Scientist: What surface does this minibinder cover on its target, a hydrogenase maturation protease from Terriglobia?

Target: MARVLIICYGNPLRCDDSLGWRAAEELGKQFSGPEIEVLTCHQLTIELAAVLSTADAAFFIDATRDGEPGELTCKPVVAASLTPALTHSLTPAAVLALAAQLYGGVPRAFEFTVCGECFDHGEKLSPRVQARLPRPTAVVSRAARLNAIK

Starting binder: QITKEEILEFLKEKFLSGDNWYFKIKIELIEEIIEDGGDDEEDDKLLKSLLKNFLDYLDKLYKDKKGEKSNKKNKEIKKFIEEFLNQ

This is the structural model for those sequences.
């Protein structure tokens, strides 16, 4: 039973949209125990809400198209803003709202995004995004360890 | 005049003893950037962006929460961070 979830998502066949999967490769080498779990998926799903409802903290990692290429953004994720227009792809805020509504529990959550340069077909990160990946990976690793010991 | 180490220590002093998990996570990110270099122009840009986001979050949190005492403390904190950003 994991106290901390690290949720890495995106399309591994779309250049910089694979950032979450590349981060998960590094984080997965560091975390194999039951306290901290690294999850990968192509997109967030309703099934994830059940898993999230039992965790103390969640760290979402993905690419964004917004901003300057290589720019790291980190911000809190709040479950309170579920709109009636549920789309085919859930956001972190939406899946947290589902965790609260369906299962009565929601972790503290933080989102790390890196602005990508390339979202075309391709399995490789662009050089700038590749160079920036260590920072969010290191911060998430540090934060996860502190929250698990607690 | 304000060094990166001084701004980091200031943020830790003001926010680590509190209960706001989101400030603690932002401070961890800032610490990682400072410890891992800081002579890279991209790292300086990132640090400034994180501090501006910190100010924005501080404004939202305290604008909606409490009265004049919190605003006075927040103003002093904002001034110190802004001084670092503007040097």
């Amino acid at each position: 039973m994991a106290r901390v979830l690290i949720i890495c998502y995106g399309n591994p066949l779309r250049c910089d949209d694979s950032l979450g999967w590349r981060a998960a490769e590094e984080l997965g080498k560091q975390f194999s125990g039951p306290e901290i779990e690294v999850l990968t998926c192509h997109q967030l799903t309703i099934e994830l809400a059940a898993v999230l409802s039992t965790a103390d903290a969640a760290f979402f990692i993905d690419a964004t198209r917004d901003g300057e290429p290589g720019e790291l953004t980190c911000k809190p994720v709040v479950a309170a803003s579920l709109t009636p227009a549920l789309t085919h792809s859930l956001t972190p805020a939406a899946v947290l709202a589902l965790a609260a509504q369906l299962y009565g529990g929601v972790p503290r959550a933080f989102e790390f995004t890196v602005c990508g340069e390339c979202f075309d077909h391709g399995e490789k990160l662009s050089p700038r995004v590749q160079a920036r990946l260590p920072r969010p990976t290191a911060v998430v690793s540090r934060a996860a360890r502190l929250n698990a010991i607690k | 005049q304000i060094t990166k180490e001084e701004i980091l220590e200031f943020l830790k002093e003001k926010f680590l003893s509190g209960d706001n998990w989101y400030f603690k996570i932002k401070i961890e990110l800032i610490e990682e950037i400072i410890e891992d270099g800081g002579d890279d122009e991209e790292d300086d840009k990132l640090l400034k962006s994180l501090l501006k986001n910190f100010l924005d979050y501080l404004d939202k949190l305290y604008k909606d929460k409490k009265g004049e005492k919190s605003n006075k403390k927040n103003k002093e904190i904002k001034k110190f961070i802004e001084e670092f950003l503007n040097q």

Colleague: The binder's second and third helices cover strands bearing Phe59, Cys74 and Phe110, and a neighbouring helix bearing Arg132, Arg135 and Arg142. Every structure and outcome here is computed, with nothing measured.

Scientist: What happens with I33T, E42D and L50R in the binder?

Colleague: Predicted affinity decreases, and the variant has no reliable pose. In the parent, our best design so far, Ile33 rests on the target's Arg135, Glu42 forms a salt bridge with Arg132, and Leu50 grazes Cys74. No single swap can be blamed.

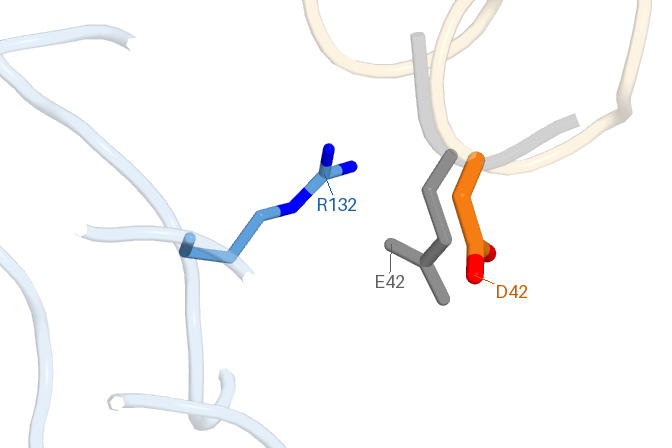
E42D overlaid on the parent's pose near Arg132, with the old side chain gray, the new one orange and the target blue. The close-ups each come from a single predicted structure, whose polar contacts are dashed; the text counts only contacts that most of the models share.

Scientist: And W21K, Y22H and I25V?

Colleague: The modelled interface deteriorates sharply, leaving no dependable pose. The original residues all lie against the target's Phe110 on the strands, so shrinking them or adding charge probably strips away hydrophobic cover.

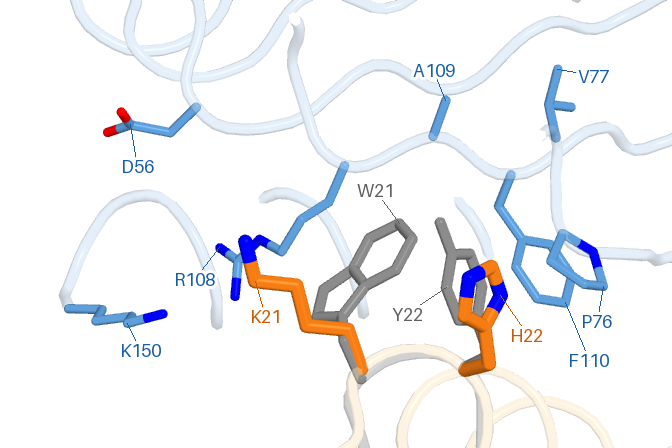
W21K and Y22H overlaid on the parent's pose near Pro76, Arg108 and Phe110.

Scientist: What about W21Q alone?

Colleague: The predicted effect is strongly negative, with no convincing placement. The binder's Trp21 spans the target's Phe59, Arg108, Ala109 and Phe110 and hydrogen-bonds to Asn147. Glutamine can hydrogen-bond too, so the broad ring is probably what it lacks.

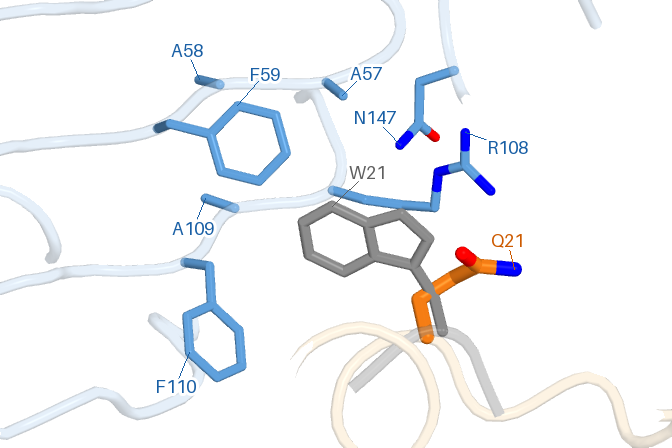
W21Q overlaid on the parent's pose near Phe59, Phe110 and Asn147.

Scientist: How does K26Y fare?

Colleague: It is predicted to bind far more tightly and becomes the parent. Like lysine, Tyr26 touches the target's Phe110 and hydrogen-bonds to the Cys74 backbone, but it also meets Pro76. A ring against proline plausibly adds nonpolar contact without sacrificing the bond.

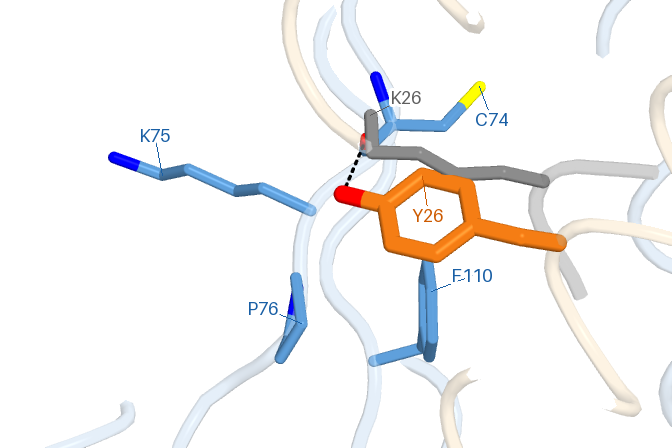
K26Y beside Cys74, Pro76 and Phe110.

Scientist: What do E28D, L29S and I33Q do?

Colleague: The modelled interaction gets much weaker, and the pose is uncertain. The parent's Glu28 pairs with the target's Arg142, Leu29 sits against Cys74, Phe112 and Val139, and Ile33 touches Arg135. A shorter acid and lost hydrophobic bulk could both contribute.

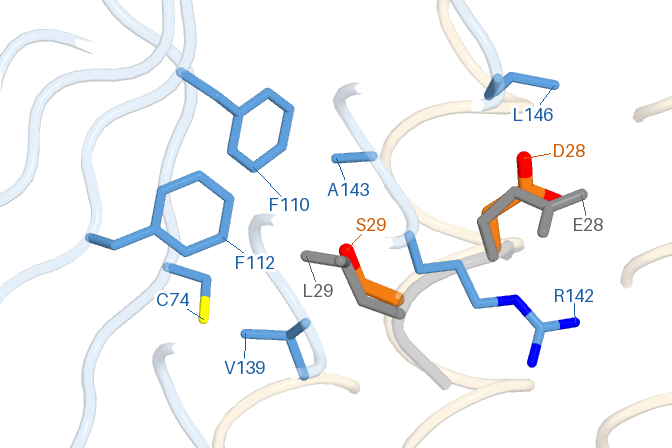
L29S and E28D overlaid on the parent's pose near Phe112, Val139 and Arg142.

Scientist: And Y22R, E35R and L46A?

Colleague: Predicted affinity decreases steeply, with no trustworthy pose. Tyr22 normally covers the target's Pro76 and Phe110, Leu46 meets Leu72 and Arg135, and Glu35 pairs with Arg142. Reversing that charge may cause repulsion, though the swaps cannot be separated.

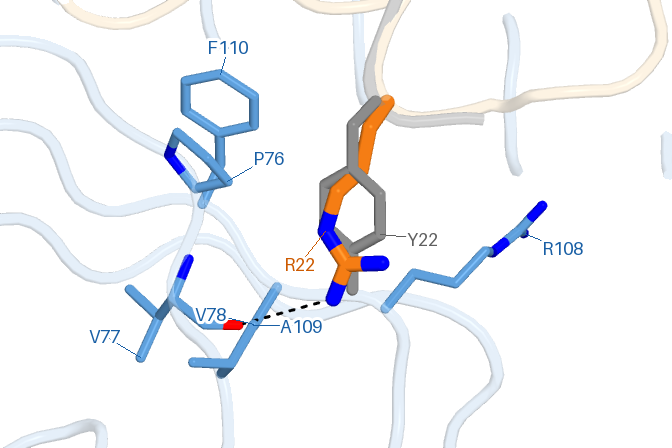
Y22R near Pro76, Arg108 and Phe110.

Scientist: How about Y26R with L46M?

Colleague: The predicted effect is large and negative. Arg26 keeps the bond to the target's Cys74 backbone but loses Pro76, while Met46 retains leucine's partners. The binder's Leu50 also leaves Cys74. Losing the ring is the likelier cause, since arginine resembles the original lysine.

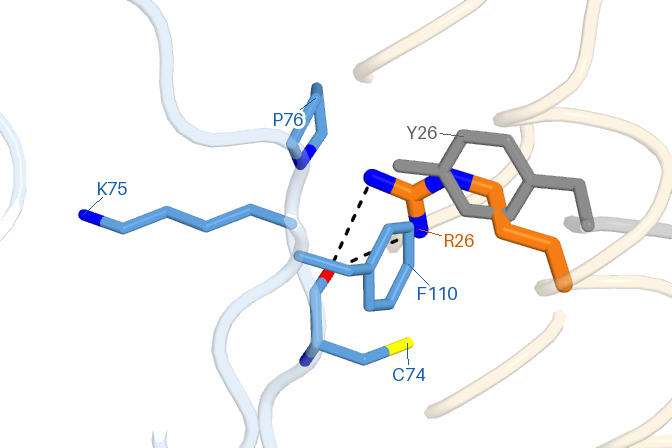
Y26R beside Cys74, Pro76 and Phe110.

Scientist: What does N53D do?

Colleague: This variant is predicted to bind much more weakly. Asn53, on the binder's third helix, hydrogen-bonds to the target's Cys74 backbone, whereas aspartate makes no lasting contact. Asparagine can donate a hydrogen bond and charged aspartate cannot, which may explain it.

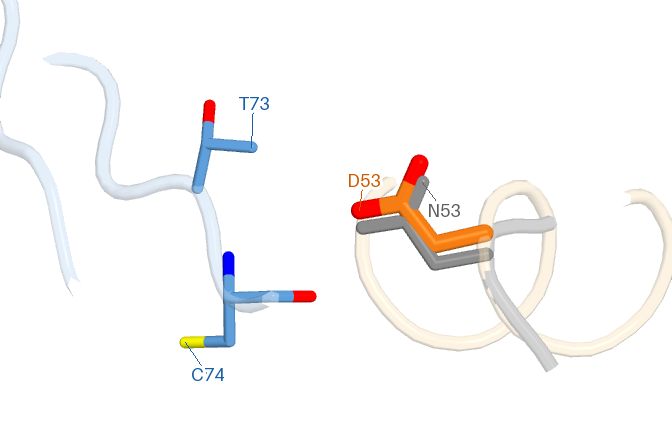
N53D beside Thr73 and Cys74.

Scientist: And E31A with L46M?

Colleague: The modelled interface improves, and both swaps carry forward. Ala31 gives up a salt bridge to the target's Arg142, but the binder's Asp36 forms one. Met46 adds Pro136 to its partners Leu72 and Arg135, and the binder's Ser49 bonds to the Leu72 backbone. Methionine's reach may help, though neither swap is isolated.

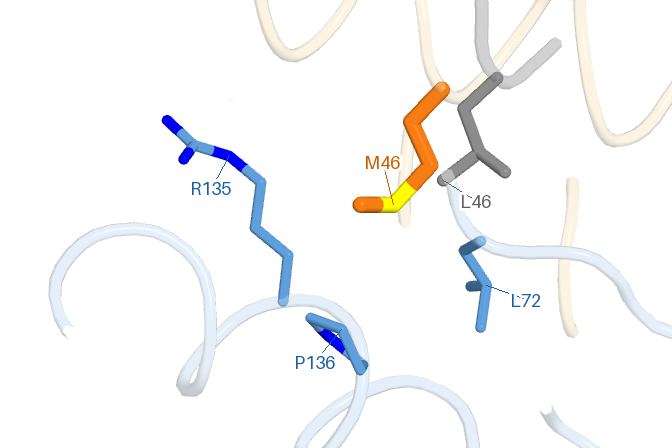
L46M beside Leu72, Arg135 and Pro136.

Scientist: What happens with I25T?

Colleague: The modelled interaction gets far weaker. Ile25 touches the target's Phe59, Phe110 and Ala143, while threonine keeps only Phe110. The binder shifts, and its Trp21 loses Phe59 and Ala109. In this parent, the smaller, more polar residue seems to leave the patch underfilled.

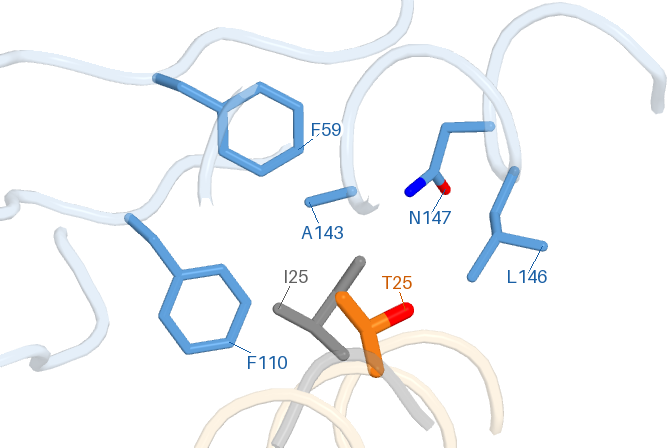
I25T near Phe59, Phe110 and Ala143.

Scientist: What about W21Q, L29M and S49K?

Colleague: Predicted affinity decreases greatly. Gln21 retains only the target's Arg108, and Lys49 trades the Leu72 backbone bond for contact with Glu71 and Thr73. Met29 keeps leucine's partners. Given its earlier result alone, W21Q is the main suspect.

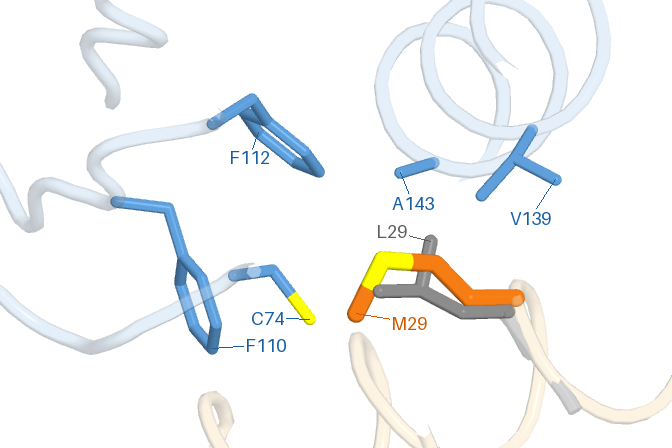
L29M beside Cys74, Phe112 and Val139.

Scientist: And M46I?

Colleague: The modelled interface deteriorates badly. Methionine reaches the target's Leu72, Arg135 and Pro136, whereas isoleucine only brushes Glu71. The binder's Asp36 also loses its salt bridge. Branching next to the backbone probably fits poorly here, even in a hydrophobic residue.

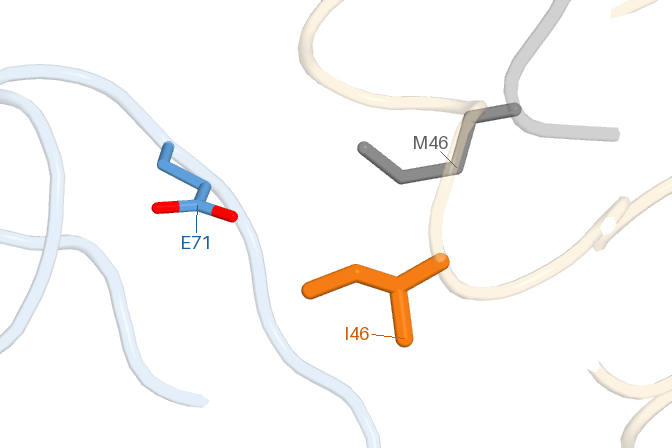
M46I near Glu71, with the parent overlaid on the new pose.

Scientist: How does W21Q fare with N53S?

Colleague: The predicted effect is heavily negative, and no credible pose emerges. The swaps remove both the ring over the target's Phe59 and Phe110 and the amide bonded to Cys74. W21Q could account for this, so serine's share is unclear.

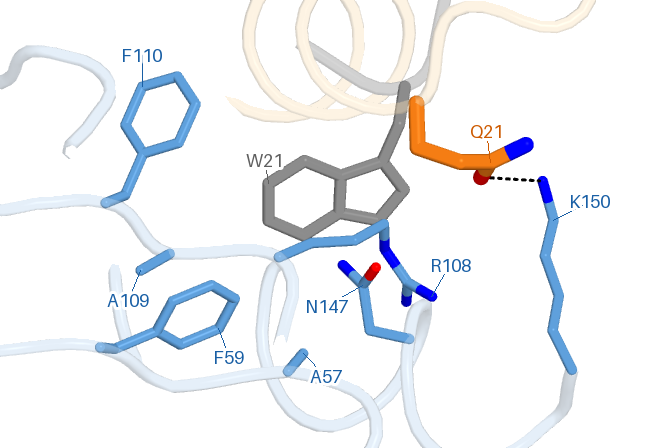
W21Q near Phe59, Phe110 and Asn147.

Scientist: And Y22G, I25E and L29E?

Colleague: That variant is predicted to bind far more weakly, without a settled pose. Glycine removes the ring on the target's Pro76, and the glutamates replace residues facing Phe59, Phe110 and Phe112. Burying charge there is probably costly, and glycine may loosen the helix.

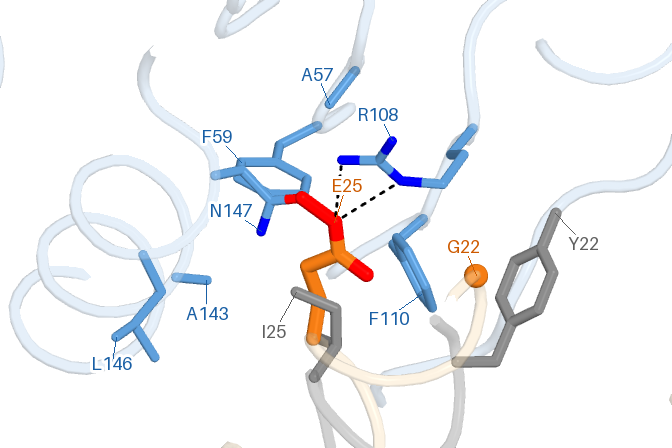
I25E and Y22G near Phe59, Arg108 and Phe110.

Scientist: What about I25T with N53S?

Colleague: The modelled interaction gets much weaker. Thr25 again holds only the target's Phe110, and the binder shifts. Ser53, perhaps too short, loses Thr73 and Cys74, and the binder's Tyr26 loses its bond to Cys74 as well.

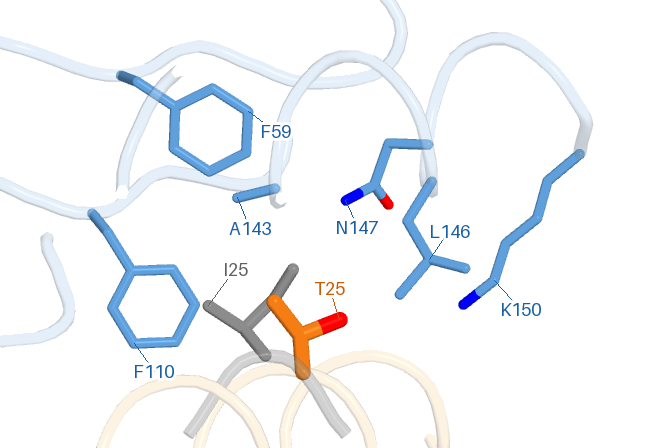
I25T near Phe59, Phe110 and Ala143.

Scientist: And I25T, L29M and I33V?

Colleague: Predicted affinity increases, so all three are kept. Thr25 now holds the target's Phe59 and Phe110, though not Ala143. Met29 adds Phe110 and Ala143 to leucine's partners, while Val33 only skims Arg135 and Val139. The binder's Glu32 gains a salt bridge to Arg135 as Asp36 loses Arg142. Methionine may fill space that threonine vacates, but the credit belongs to the combination.

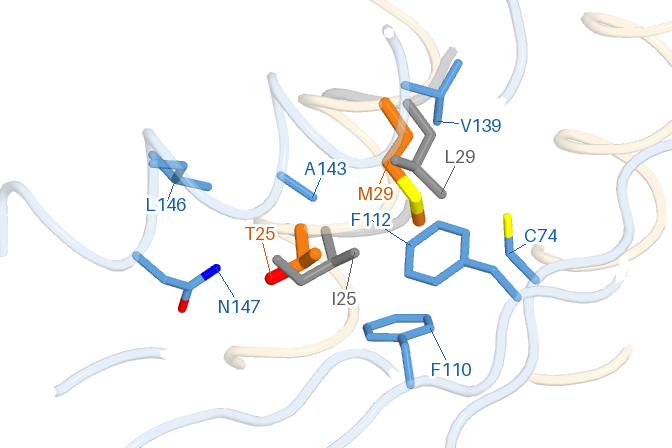
L29M and I25T near Phe110, Phe112, Val139 and Ala143.

Scientist: Which design comes out best overall?

Colleague: That last variant, carrying I25T, K26Y, L29M, E31A, I33V and L46M. It is predicted to bind far more tightly than the start, with a confidently modelled interface.

Final binder: QITKEEILEFLKEKFLSGDNWYFKTYIEMIAEVIEDGGDDEEDDKMLKSLLKNFLDYLDKLYKDKKGEKSNKKNKEIKKFIEEFLNQ

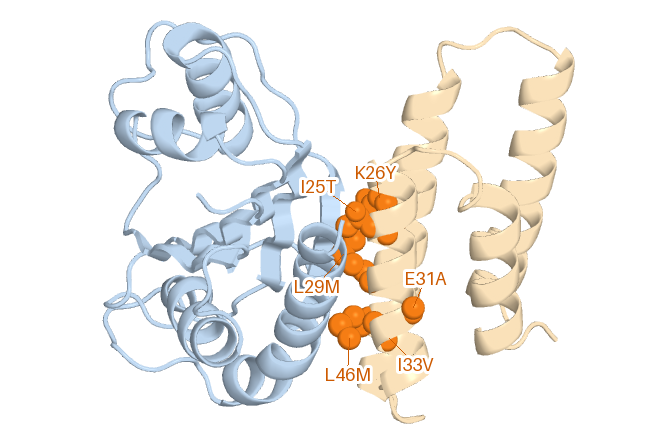
The final complex, with the target pale blue, the binder pale orange and changed side chains as orange spheres.

Scientist: So what does this target want from a binder?

Colleague: The predictions favor aromatic cover on the strands: Trp21 over the target's Phe59 and Phe110, with Tyr22 and Tyr26 against Pro76. They favor hydrogen bonds to the Cys74 backbone from Tyr26 and Asn53, and flexible hydrophobic residues at binder positions 29 and 46, where strands meet helix. Position 25 suits isoleucine, with threonine succeeding only alongside Met29 and Val33. Acidic residues at 28, 32, 35, 42 and 43 complement the target's arginines, though none is tested alone, and Glu31 appears dispensable.

The predictions argue against replacing Trp21 with a polar residue, putting aspartate at 53 or isoleucine at 46 and, less directly, introducing charge into the hydrophobic centre.